The target is the MMS19 nucleotide excision repair protein from Actinomycetes, possibly a single domain of it.

Target sequence: MDRHKWTDLGEGGIALSERIMEFISARDPDRVRELFFLIEEAVVPVNGPMRVGAEAVSACLVQGLLSATPSSRREILYLLFQLAGGVVDTPDSNLVHGVRRELELGFPIYGQIAEVGTSDERLQCIDLLSLCARFNKPCLDRATSLMRRIAEVGDREASTVSVELEDLRRDGYIP

Starting binder sequence: MTLEEMEIFFKFKKAWRKFKRRVRRGGGEPTRDDMRDYFREFMRDYEDRSDDESDELFDRFFGRR

Folding the sequences together gives this model.
């Protein structure tokens, strides 16, 4: 979790790194929700551009999936989904490239959660994968392959994958 | 914020991101007023909440202008 120097982000970067570490390991659902909003606002606010620090946060969150609690895992996936949305919605820059790269490193972990996670965690993985599919051709191929495998798990997964594949088709990513 | 309100927030932000993409594909740029209007519609259709209740939640979730 320290591939990025948090001190390069100033005093706010140290606080952010501490919030992320607490968020990943939190077992109290109320504290998880509080930390979620603080982290989201810091790097990927809903009505603003993706902000400096988003790459470091992405790296920490992807790695954090490996040590997440039952209370934090879905919310980590949801933050990664928001960061993937920032990549898709923001003009190319070094920040966008960095965040995309970190999210791509998570593909083996997203696949693992799809296999052994809860249904809610699998559904959140489908949403994340649907956005990652839009990054480039290799991501499209890998994400759609994973989504098709997830669809075999159950009816809710199949329905959700069907919706996301239709969105990708409508947006011109797949025939 | 309650667990129920958190789930509303998550569902709405997912829907809103898809809506923004459609507006941008058509050449527009969605505004905060568009977001408030869309949130009202979302809350009526999926959560059975009044516009007044929806406006209160919107301001709490996304801040006032």
């Amino acid at each position: 979790m320290d591939r990025h120097k948090w001190t390069d982000l100033g005093e706010g970067g140290i606080a952010l790194s501490e919030r992320i570490m607490e968020f990943i390991s939190a077992r109290d659902p109320d504290r998880v929700r509080e930390l979620f909003f603080l982290i989201e606002e810091a790097v990927v606010p809903v009505n603003g551009p993706m902000r400096v620090g988003a790459e470091a946060v992405s790296a920490c969150l992807v790695q954090g999936l490996l040590s997440a609690t039952p209370s934090s895992r879905r919310e980590i996936l949801y933050l990664l989904f928001q960061l993937a949305g920032g990549v898709v919605d923001t003009p190319d820059s070094n920040l966008v490239h960095g965040v995309r790269r970190e999210l791509e490193l998570g593909f083996p972990i997203y696949g693992q959660i799809a296999e052994v996670g809860t249904s809610d965690e699998r559904l959140q993985c489908i949403d994340l994968l649907s956005l990652c599919a839009r990054f480039n051709k290799p991501c499209l191929d890998r994400a759609t392959s994973l989504m098709r495998r997830i669809a075999e798990v159950g009816d809710r997964e199949a329905s959700t994958v069907s919706v996301e594949l239709e969105d990708l088709r409508r947006d011109g990513y797949i025939p | 914020m309650t667990l129920e309100e958190m789930e509303i927030f998550f569902k709405f932000k997912k829907a809103w991101r898809k809506f923004k993409r459609r507006v941008r594909r058509g050449g527009g740029e969605p505004t905060r007023d568009d977001m408030r209007d869309y949130f009202r519609e979302f809350m009526r259709d999926y959560e059975d909440r009044s516009d007044d209740e929806s406006d209160e939640l919107f301001d709490r979730f996304f801040g006032r202008r």

Every structure and every gain or loss in binding described here is a computational prediction, unconfirmed by measurement.

## Step 1: K13Q and R21Y

We begin on the binder's first helix. Its K13 forms a salt bridge with target E40 and rests against target V46, while its R21 sits near the target's similarly charged R134.

Replacing both is predicted to diminish binding, so the starting design remains our parent sequence. The variant cannot be placed reliably on the target, leaving no contacts to explain why.

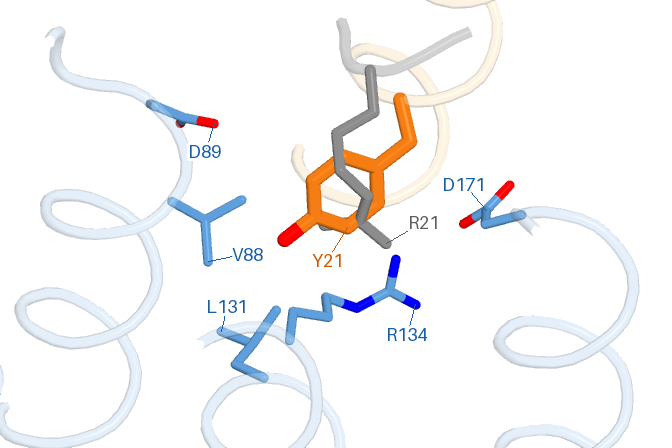
R21Y near target D89, L131 and R134, with the old side chain gray, the new one orange and target residues blue. Only one of the repeated predictions is pictured each time, with dashes for its possible hydrogen bonds; some don't hold up in repeat predictions, and the text doesn't count them.

## Step 2: F10K

Binder F10 lies against target F36, E75 and Y78. What happens when its ring gives way to a lysine?

The replacement is predicted to boost binding greatly, and it joins the parent sequence. K10 still touches both aromatic residues and adds a salt bridge to target E75. That pairing probably outweighs the cost of bringing a positive charge near target R74.

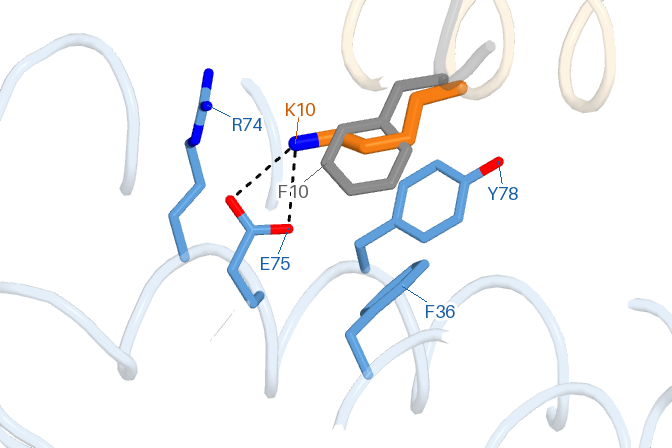
F10K among target F36, R74, E75 and Y78.

## Step 3: T2Q and L3D

Near the binder's N-terminus, T2 grazes target R33 and L3 leans on it.

This pair is predicted to be very damaging, and we leave it behind. Q2 makes no lasting contact, although D3 forms a salt bridge with target R33. Perhaps that bridge cannot repay the loss of leucine's packing and helix preference, but either replacement could be responsible.

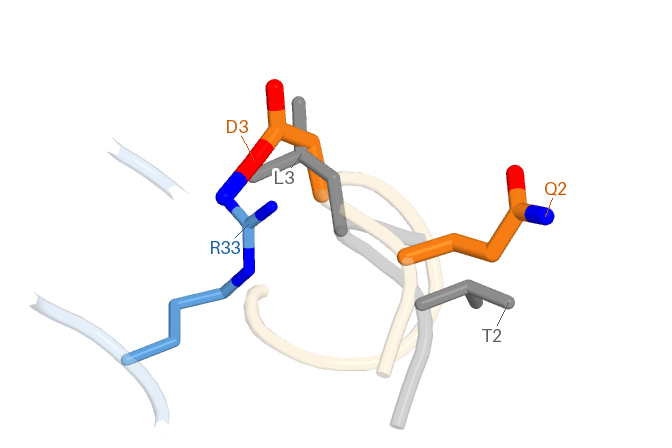
L3D and T2Q beside target R33.

## Step 4: K13V and R17Q

Binder K13 still contacts target E40 and V46. Binder R17 hydrogen-bonds to target Q82 and G85 and pairs with target D89.

Together, the replacements are predicted to be advantageous, and both carry forward. Their salt bridges disappear, but V13 nestles against target V46 and Q82, and Q17 meets target F81. Binder F9 also reaches target V46. Nonpolar packing may suit this patch better than long charged side chains, though we cannot divide the credit.

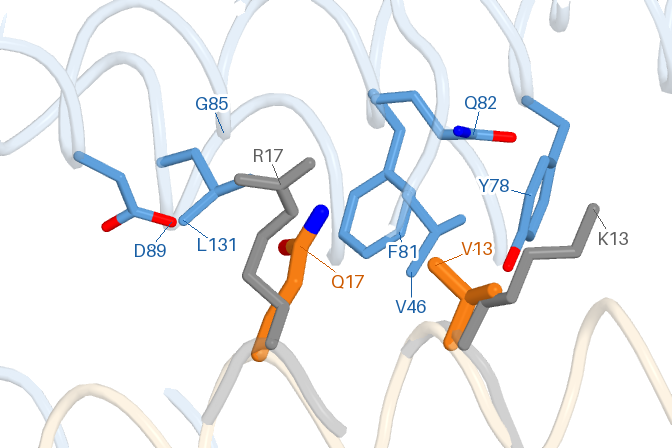
R17Q and K13V with target V46, F81, Q82, G85 and D89.

## Step 5: T2V and K10R

Binder T2 only brushes target R33, while binder K10 pairs with target E75 and lies along target Y78.

Predicted binding diminishes, so the parent sequence stands. R10 keeps the salt bridge but now presses against target R74. Crowding two arginines may be costly, as may putting valine in place of a threonine that could cap the helix.

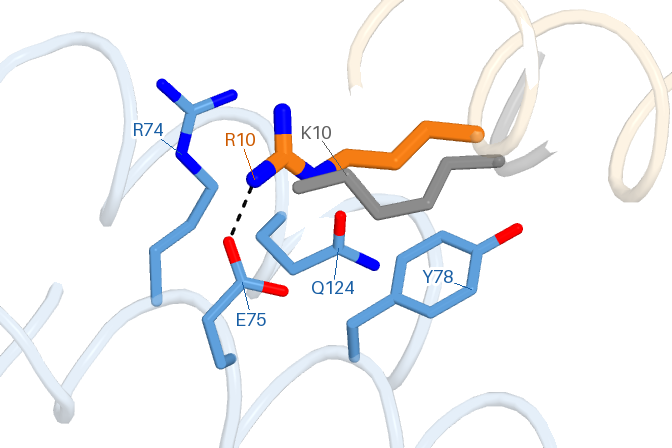
K10R near target R74, E75 and Y78.

## Step 6: K10W and R25H

Here we change binder K10, the partner of target E75, along with binder R25, which pairs with target D171 and touches target R170.

The step is predicted to be damaging and is dropped. W10 contacts target R74, E75 and Y78, while H25 scarcely reaches target D171. Losing a salt bridge at each position is the likely cost.

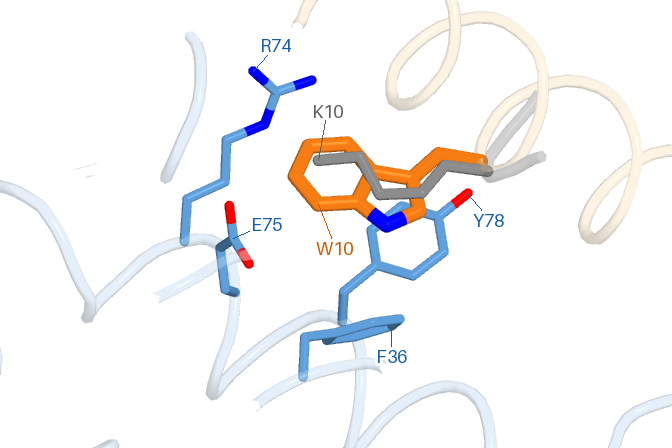
K10W among target F36, R74, E75 and Y78.

## Step 7: Q17L and F62R

Binder Q17 rests on target F81. On the binder's third helix, F62 covers target V46 and has a backbone hydrogen bond with target N47.

These replacements are predicted to diminish binding sharply, and neither stays. L17 still touches target F81, but R62 leaves target V46 and loses the hydrogen bond, merely resting against target N47. That suggests lost aromatic packing, without clearing Q17L.

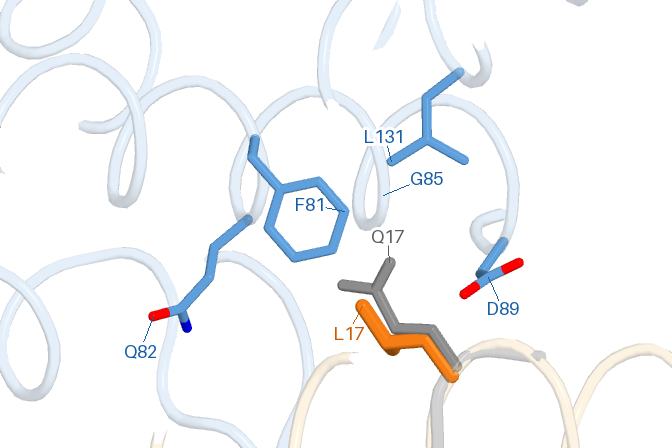
Q17L near target F81, Q82, G85 and D89.

## Step 8: K18H and M35F

Binder K18 forms salt bridges with target E164 and D167. From the binder's second helix, M35 touches target N47.

The combination is predicted to boost binding and becomes the parent sequence. H18 hydrogen-bonds to target E164 and lies against target D167, which now pairs with binder R21. F35 spans target V46 and N47, and binder W16 also meets the latter. Broader coverage of this loop, with the acids still partnered, plausibly explains the joint gain.

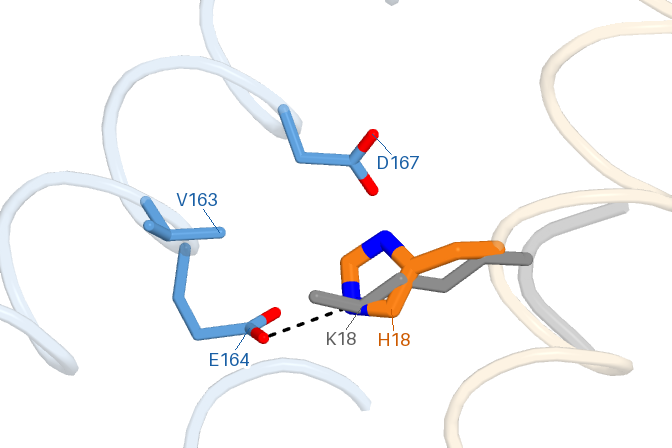
K18H beside target V163, E164 and D167.

## Step 9: R25T and F35N

Binder R25 now bridges target D167 and D171, and binder F35 covers target V46 and N47.

The predicted effect is severely damaging, so we keep the parent sequence. Neither T25 nor N35 maintains contact with the target. These short polar side chains apparently give up two separate attachment points at once.

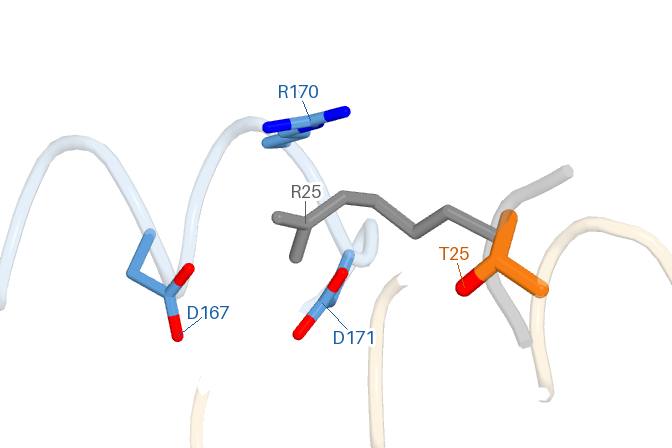
R25T with target D167, R170 and D171.

## Step 10: L3E and R25K

Binder L3 now only skims target R33. Binder R25, besides its salt bridges, lies against target R170 and D171.

This step is predicted to diminish binding and is set aside. E3 hardly engages target R33. K25 pairs with target D171 and hydrogen-bonds to the backbone of target R170, but loses target D167. Arginine's broad tip may serve both acids better than lysine's amine.

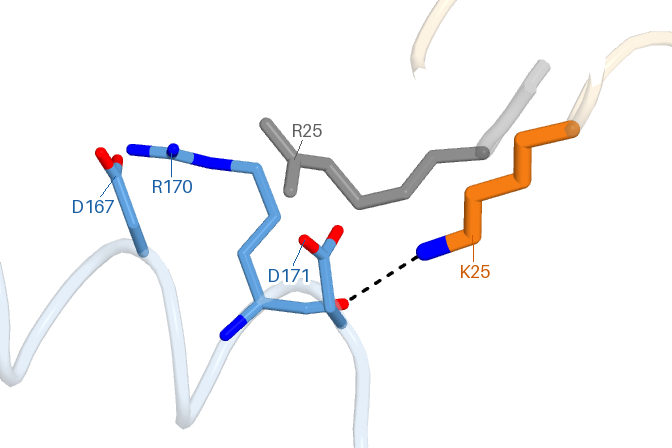
R25K beside target D167, R170 and D171.

## Step 11: M6R and K14N

Binder M6 sits among target R33, F36, F37 and E75, and binder K14 pairs with target D127.

Changing both is predicted to be highly damaging, and the parent sequence holds. R6 gains a salt bridge to target E75 but abandons both phenylalanines, while N14 offers target D127 only a hydrogen bond. The new bridge probably cannot offset these losses.

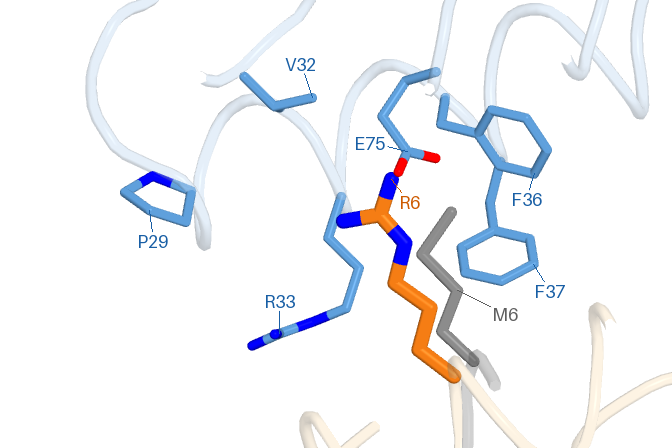
M6R among target R33, F36, F37 and E75.

## Step 12: F61K

F61, on the binder's third helix, has no consistent contact with the target.

Lysine is predicted to be tolerated, with binding about unchanged, and we do not carry it forward. K61 touches target F37 and pairs with target E40, but binder F9 loses its hold on target F36, F37 and V46. The gains and losses seem to cancel.

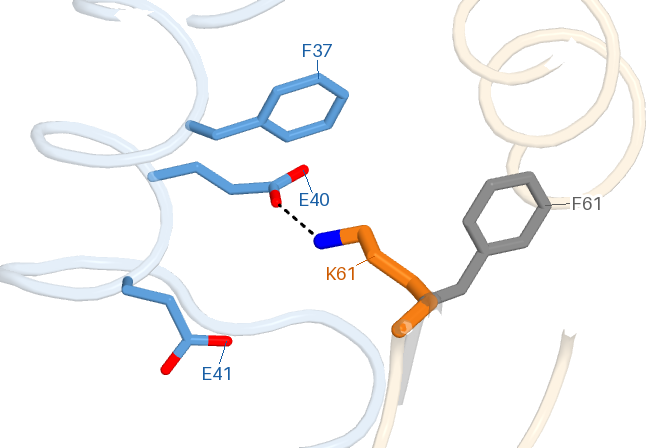
F61K near target F37, E40 and E41.

## Step 13: R25K and F35M

We return to binder R25, paired with target D167 and D171, and binder F35, on target V46 and N47.

These conservative replacements are predicted to be damaging, so neither is kept. K25 retains only target D171, and M35 only target N47. Binder H18 also loses its contacts with target E164 and D167. Preserving charge and hydrophobicity appears insufficient without the original shapes.

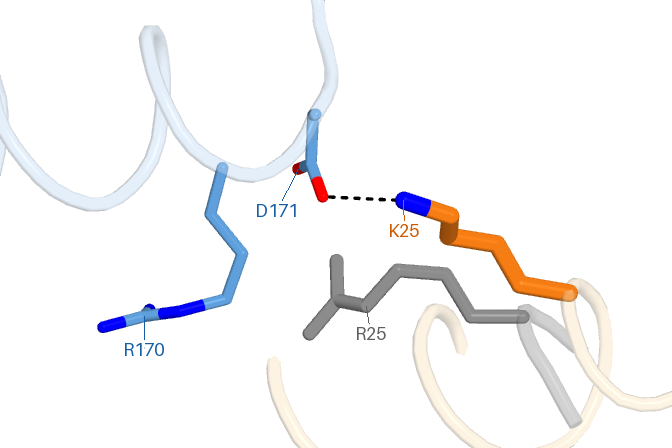
R25K near target R170 and D171, with the old binder superimposed on the new pose.

## Step 14: F9L

Binder F9 reaches across target F36, F37 and V46.

Leucine is predicted to diminish binding, so phenylalanine stays. L9 contacts only target F37, and the backbone hydrogen bond between binder K10 and target Y78 disappears. This lone replacement suggests that the patch needs the reach of the larger ring.

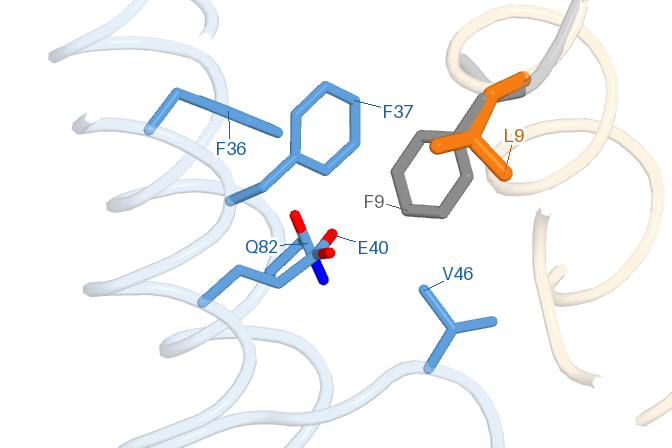
F9L with target F36, F37 and V46.

## Step 15: L3G and Q17N

Both binder residues make only glancing contacts, L3 with target R33 and Q17 with target F81 and G85.

The pair is predicted to be damaging, and we discard it. The new residues also remain marginal, while binder F9, W16 and H18 lose some packing. Direct contacts explain little here, but glycine and asparagine both favor helices less and may loosen this one.

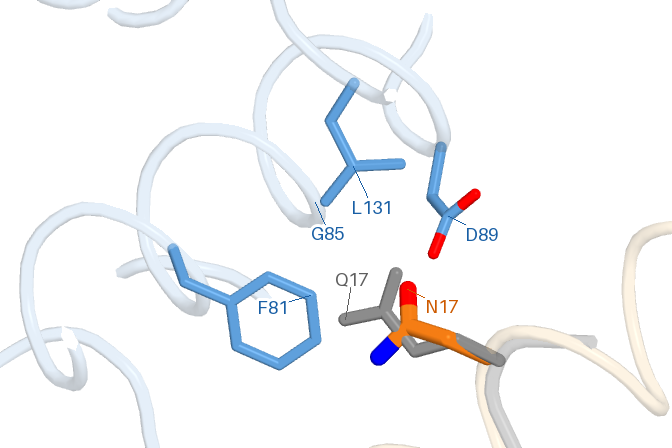
Q17N near target F81, G85 and D89.

## Step 16: K10N and K20Y

Each binder lysine forms a salt bridge, K10 with target E75 and K20 with target D89.

Replacing them is predicted to diminish binding greatly, leaving the parent sequence unchanged. No reliable bound arrangement emerges, so the loss of those charge pairs is only a possible explanation.

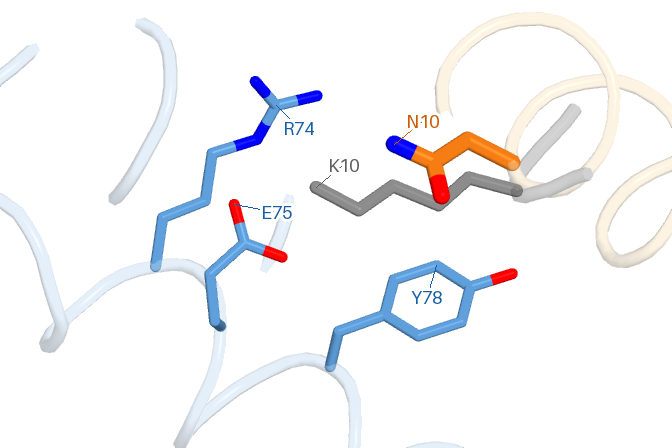
K10N near target R74, E75 and Y78, with the variant superimposed on the earlier design's pose.

## The resulting design

The best design carries F10K, K13V, R17Q, K18H and M35F, and is predicted to bind far better than the starting one.

Final binder sequence: MTLEEMEIFKKFVKAWQHFKRRVRRGGGEPTRDDFRDYFREFMRDYEDRSDDESDELFDRFFGRR

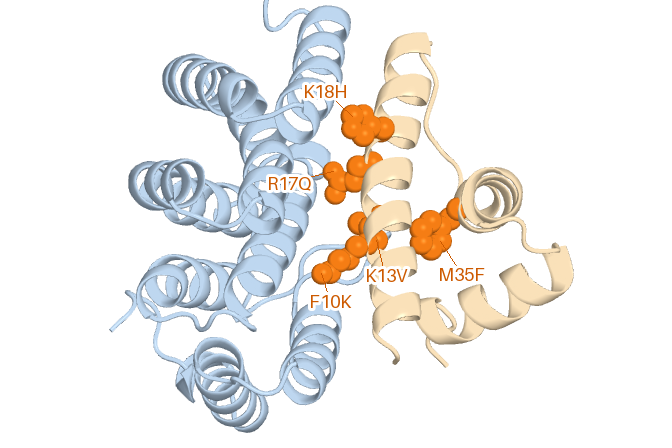
The whole final complex, with the target pale blue, the binder pale orange and side chains that differ from the start as orange spheres.

So what does this target want? The predictions favor a binder whose first helix combines nonpolar packing with well-placed positive charges. Binder M6 and F9 cover target F36 and F37. Around the target's V46 and N47 loop, the favored design sets a compact V13 alongside aromatic F9, W16, F35 and F62.

Facing the target's acids, the predictions favor lysine at binder position 10 for target E75, the clearest single gain. With less certainty, because these positions change only in paired replacements, they favor binder K14 for target D127, H18 for target E164, K20 for target D89, and R25 for target D167 and D171.

They argue against shrinking the contacting aromatics, putting poor helix formers in the first helix, or treating lysine and arginine as interchangeable. A new salt bridge looks most useful when the surrounding packing survives, as it does at binder position 10. Variants that trade packing for a bridge at positions 3, 6 or 61 bring no predicted gain.